Reading an antibody interface with a DUF6876 domain protein

A loop glutamate, reaching toward the antibody's heavy chain, is the most distinctive residue of this site on a DUF6876 domain-containing protein from Acetobacter orientalis. Beside it lie a strand and a helix.

Target: MIKLNELAQYTGSEHFYLYNGNLVLTDGIRYLMDNGCAWLIDIIVSVRGLPAIQAEDFEAWTLTVDLETHTAKVIATDGDKGDGAVTLYRQNIEYTDCPVKELKLYVSREGHRKTIMLNSEY

Starting Fv: VH: QVQLVQSGAEMKKPGASVKVSCKASGYTFTYYAIHWVRQAPGQGLEWMGWIYLKKGVTNYAQKFQDWVTMTRDTSINTAYMELRLRSDDTAVYYCARKQNPHAYNVFDDWGQGTLVTVSS VL: DIQMTQSPSFLSASVGDRVTITCRASQGIFNLLAWYQQKPGKAPKLLIYAASILQRGVPSRFGGSGSGTEFTLTISSLQPEDFATYYCQQGLDYPYTFGPGTKVEIK

All structures and binding outcomes here come from computation, not experiment. HC and LC mark the antibody's heavy and light chains, each numbered sequentially. Every mutant is built on and compared with the template, the best design so far.

Q: HC K54, in CDR-H2, has no stable contact with the target. Does K54G hurt or help predicted binding?

A: It helps, and becomes the template. Glycine makes no stable contact either, so contacts do not explain the gain; it may let the loop turn more easily.

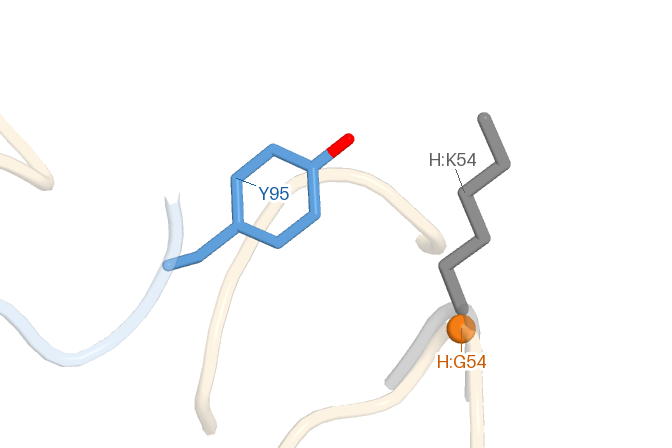
HC K54G near target Y95, with the old side chain gray, the new one orange and the target blue. Only one of the repeated predictions is pictured each time, with dashes for its possible hydrogen bonds; the description keeps to bonds found in a majority of the models.

Q: LC F30, in CDR-L1, rests against target L50, L88, Y89 and R90. What is the expected outcome of F30R?

A: Binding is likely much impaired. No reliable pose emerges. A charged side chain probably suits this largely hydrophobic patch poorly, especially beside target R90.

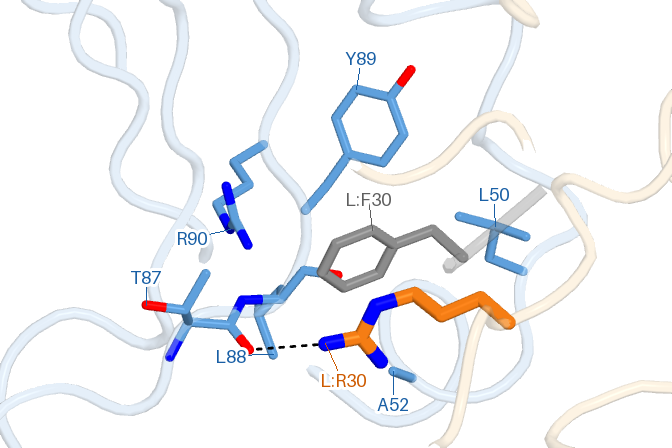
LC F30R with target L50, L88, Y89 and R90.

Q: LC N31, in CDR-L1, hydrogen-bonds to the target S46 backbone and touches L50. Does N31Y leave predicted binding unchanged?

A: No, it drops sharply. Tyrosine meets target L50 and P51 but gives up the hydrogen bond, while LC F30 loses target L50 and Y89. The ring may crowd its neighbor off the patch.

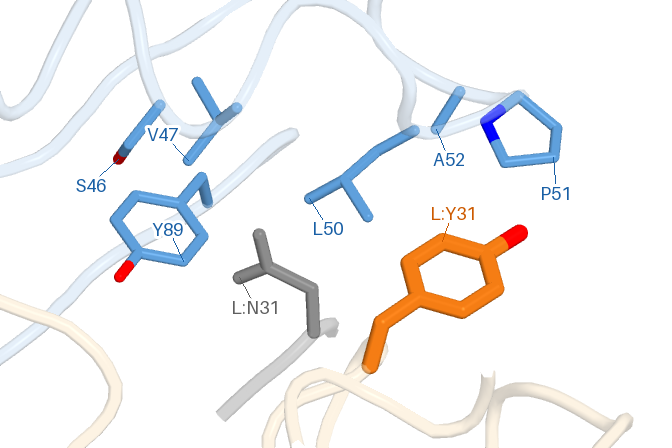
LC N31Y with target S46, L50, P51 and Y89.

Q: HC Y31, in CDR-H1, grazes target Y95, and HC Y52, in CDR-H2, packs against it. Should Y31N with Y52N retain, exceed or fall short of the template's binding?

A: It is predicted to exceed it, and both replacements carry forward. HC N31 still grazes target Y95, while HC N52 hydrogen-bonds to the backbones of target T69 and E94. LC Y94 also gains a bond to target E94, as HC H35 loses one. The new bonds may help, but this pair alone cannot assign credit.

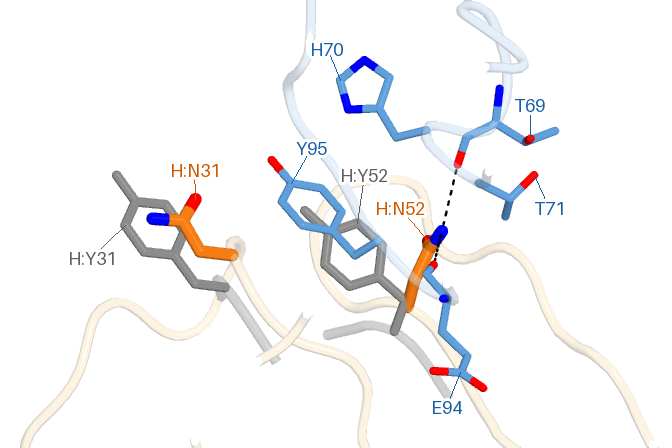
HC Y31N and Y52N with target T69, E94 and Y95.

Q: LC L92, in CDR-L3, lies against target R90, and its backbone hydrogen-bonds to target N92. Is L92Y predicted to be the better binder?

A: No, far worse. Tyrosine packs against and hydrogen-bonds to target R90, but the backbone bond disappears. Its bulk may disturb how the loop sits along the strand.

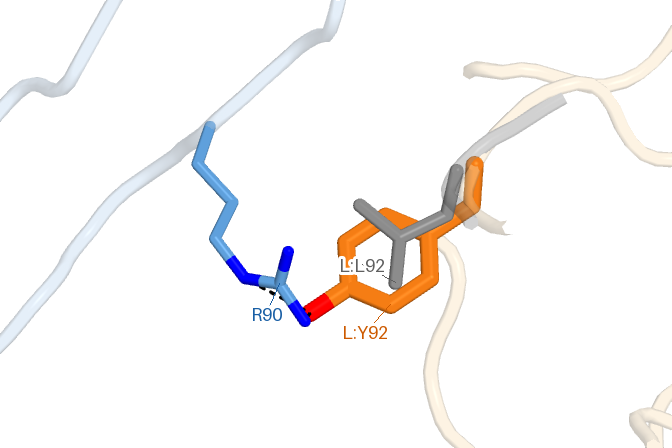
LC L92Y with target R90.

Q: LC F30 now touches target L50, L88 and Y89. Is predicted binding preserved in F30I?

A: No, it is greatly reduced. Isoleucine keeps target L50 and Y89 but misses L88, and LC N31 loses its bond to target S46. Hydrophobicity alone seems insufficient; the broad ring probably fits better.

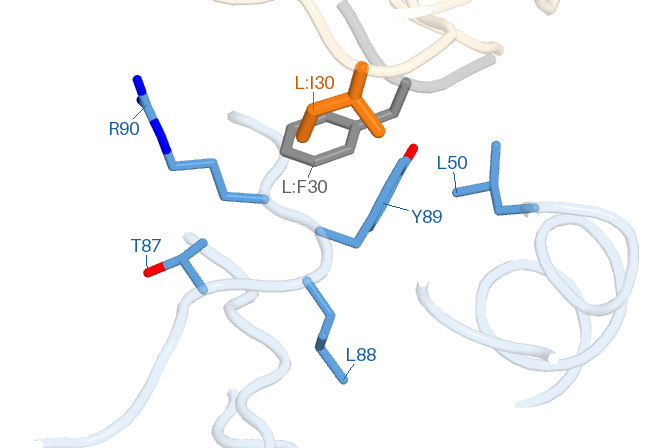
LC F30I with target L50, L88 and Y89.

Q: HC H102, in CDR-H3, touches target W39 and T96 and bonds through its backbone to Q91; LC F30 covers the L50 patch. Does HC H102G with LC F30I hurt or help in the model?

A: It hurts badly. Glycine keeps only the backbone bond, isoleucine touches target V47 and L50, and the salt bridge from LC D93 to target R90 is lost. F30I is already very costly alone, so glycine's share is unclear.

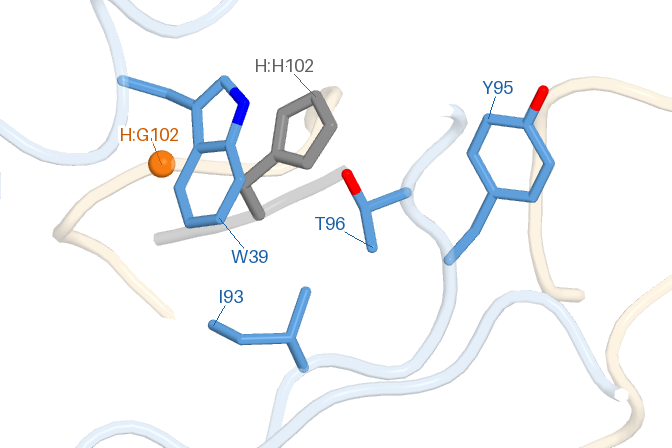
HC H102G with target W39, I93, Y95 and T96.

Q: HC K55, in CDR-H2, leans on target T69 and H70. What outcome is expected for K55R?

A: Binding is likely comparable, and lysine stays. Arginine touches the same residues, suggesting that either long, basic side chain serves.

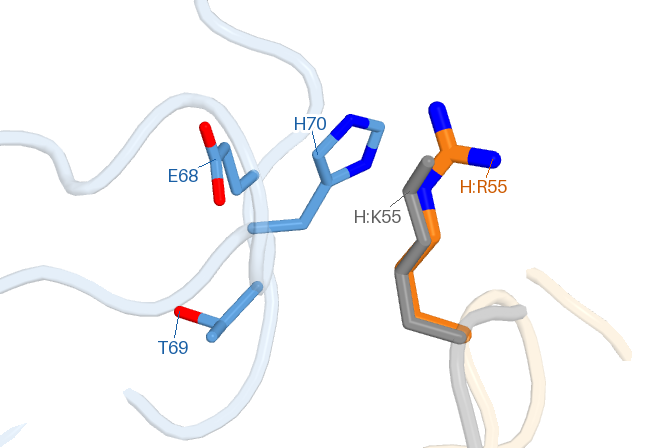
HC K55R with target E68, T69 and H70.

Q: HC H102 meets target W39, Q91 and T96, and LC F30 meets target L50, L88 and Y89. Does HC H102F with LC F30I leave predicted binding unchanged?

A: No, it falls steeply. Phenylalanine finds no lasting contact, and isoleucine only brushes target T87, L88 and R90. Both sites loosen, although F30I could account for the decline by itself.

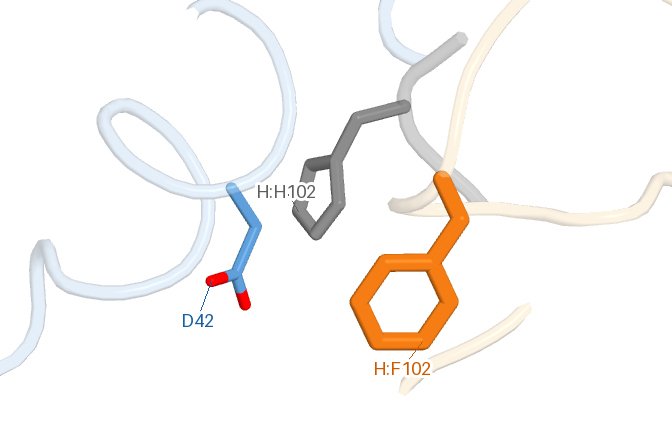
HC H102F near target D42, with the old binder laid onto the new pose.

Q: HC A103, in CDR-H3, touches target I43, and LC L92 contacts target R90 and N92. Should HC A103P with LC L92Y retain, exceed or fall short of the template's binding?

A: It is predicted to fall short. Proline packs against target W39, I43 and I93 and bonds through its backbone to Q91, while HC H102 loses target W39 and Q91. Tyrosine keeps only the R90 packing. The loss is smaller than for L92Y alone, so proline may partly compensate.

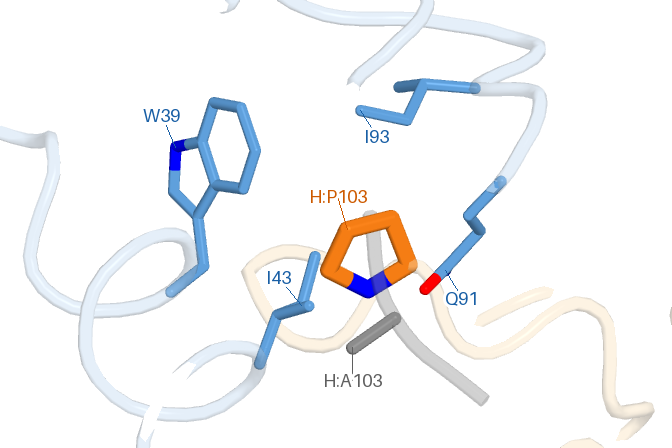
HC A103P with target W39, I43, Q91 and I93.

Q: LC F30 sits on the target L50 patch, and LC L92 beside target R90 and N92. Is F30I with L92Y predicted to bind better?

A: No, much worse. The pose shifts: isoleucine keeps only target Y89, tyrosine packs against R90 and bonds to it through backbone, and HC N52 and K55 lose target T69. Two separately harmful replacements apparently do not rescue each other.

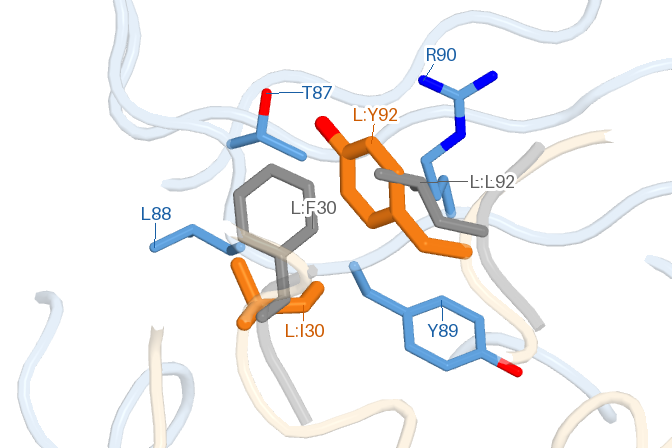
LC F30I and L92Y with target T87, L88, Y89 and R90, the old binder laid onto the new pose.

Q: HC N31 skims target Y95, and LC Y96, in CDR-L3, hydrogen-bonds to target E94. Is predicted binding preserved with HC N31Y and LC Y96R?

A: Yes, essentially, and the template stands. Tyrosine skims target Y95 and D97, and arginine forms a salt bridge with E94. HC K98 already pairs with that glutamate, so another charge may add little. LC L92 loses its backbone bond here too, so that loss alone is unlikely to explain L92Y.

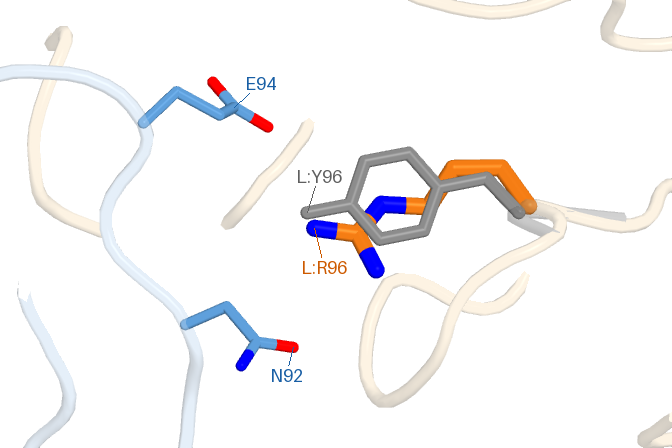
LC Y96R with target N92 and E94.

Q: HC P101, in CDR-H3, brushes target I93 and Y95, and LC L32, in CDR-L1, packs against target Y89. Does HC P101A with LC L32N hurt or help predicted binding?

A: It hurts. Alanine brushes the same residues, while asparagine trades packing for a hydrogen bond to target Y89. Lost hydrophobic cover or a looser CDR-H3 could be responsible.

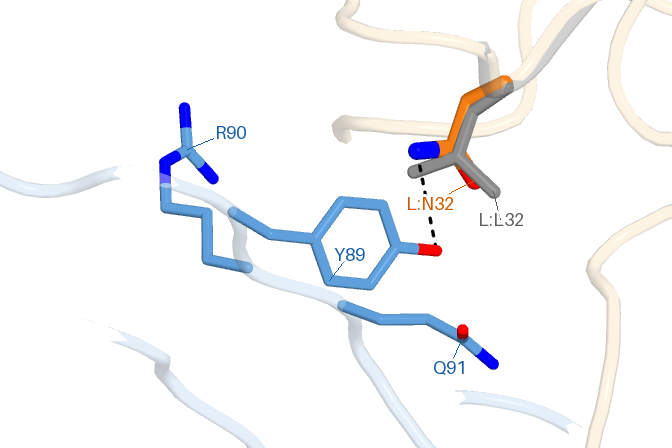
LC L32N with target Y89, R90 and Q91.

Q: HC H102 contacts target W39, Q91 and T96, and LC L92 contacts target R90 and N92. What is expected of HC H102F with LC L92Y?

A: Binding is likely much impaired. Phenylalanine only grazes target W39, and tyrosine again bonds to R90 instead of N92. L92Y is very costly alone, so phenylalanine's effect remains uncertain.

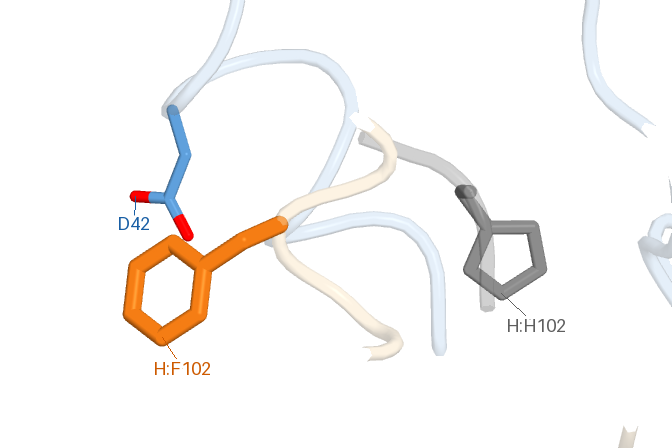
HC H102F near target D42, with the old binder laid onto the new pose.

Q: HC N31 lightly touches target Y95. Does N31Y alone leave predicted binding unchanged?

A: Yes, about unchanged, so asparagine stays. The restored tyrosine touches just as lightly. This points to HC Y52N as the source of the earlier gain, and suggests LC Y96R is roughly neutral.

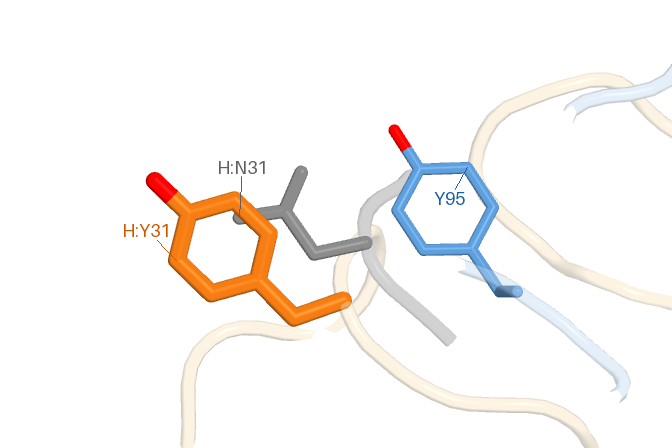
HC N31Y with target Y95.

Q: HC Y32, in CDR-H1, has no stable target contact, and LC F30 covers target L50, L88 and Y89. Should HC Y32H with LC F30L retain, exceed or fall short of the template's binding?

A: It is predicted to fall short. Histidine makes no stable contact either, leucine reaches only target Y89, and LC N31 loses its bond to target S46. Reduced coverage is the likelier cause, though neither replacement is tested alone.

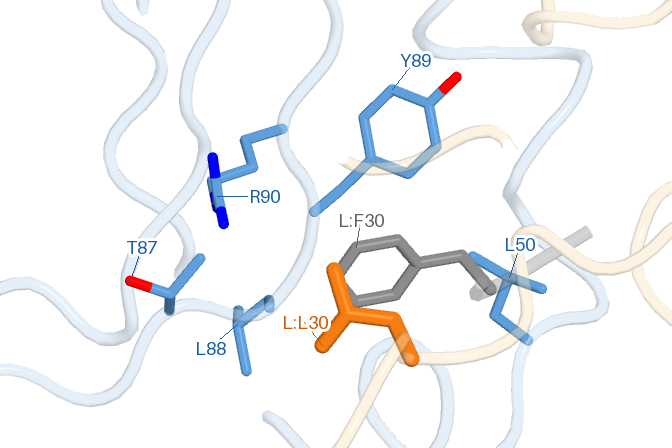
LC F30L with target L50, L88 and Y89.

The best design carries HC Y31N, Y52N and K54G. It is predicted to bind far better than the start, with a confidently modelled interface.

Final Fv: VH: QVQLVQSGAEMKKPGASVKVSCKASGYTFTNYAIHWVRQAPGQGLEWMGWINLGKGVTNYAQKFQDWVTMTRDTSINTAYMELRLRSDDTAVYYCARKQNPHAYNVFDDWGQGTLVTVSS VL: DIQMTQSPSFLSASVGDRVTITCRASQGIFNLLAWYQQKPGKAPKLLIYAASILQRGVPSRFGGSGSGTEFTLTISSLQPEDFATYYCQQGLDYPYTFGPGTKVEIK

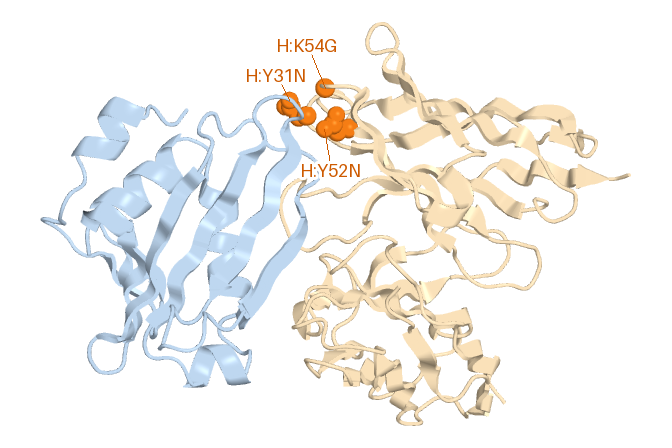
The final complex, target pale blue and binder pale orange, with side chains that differ from the start as orange spheres.

Around target E94, the predictions favor a positive charge at HC K98, hydrogen-bonding tyrosines at LC Y94 and Y96, and packing from HC A33, H35 and W50. They favor a small polar HC N52 that reaches the target backbone, with glycine at HC 54. HC 31, HC 55 and LC 96 appear to tolerate the alternatives tried.

On the target L50, L88 and Y89 patch, they favor aromatic LC F30, flanked by compact, polar N31 and probably hydrophobic L32. Target R90 is best met by LC L92 and acidic D93. HC H102 and A103 cover target W39 and I43, though neither is replaced alone. The predictions argue against charged or aliphatic side chains at LC 30 and bulky tyrosine at LC 31 or 92, even where it adds a contact.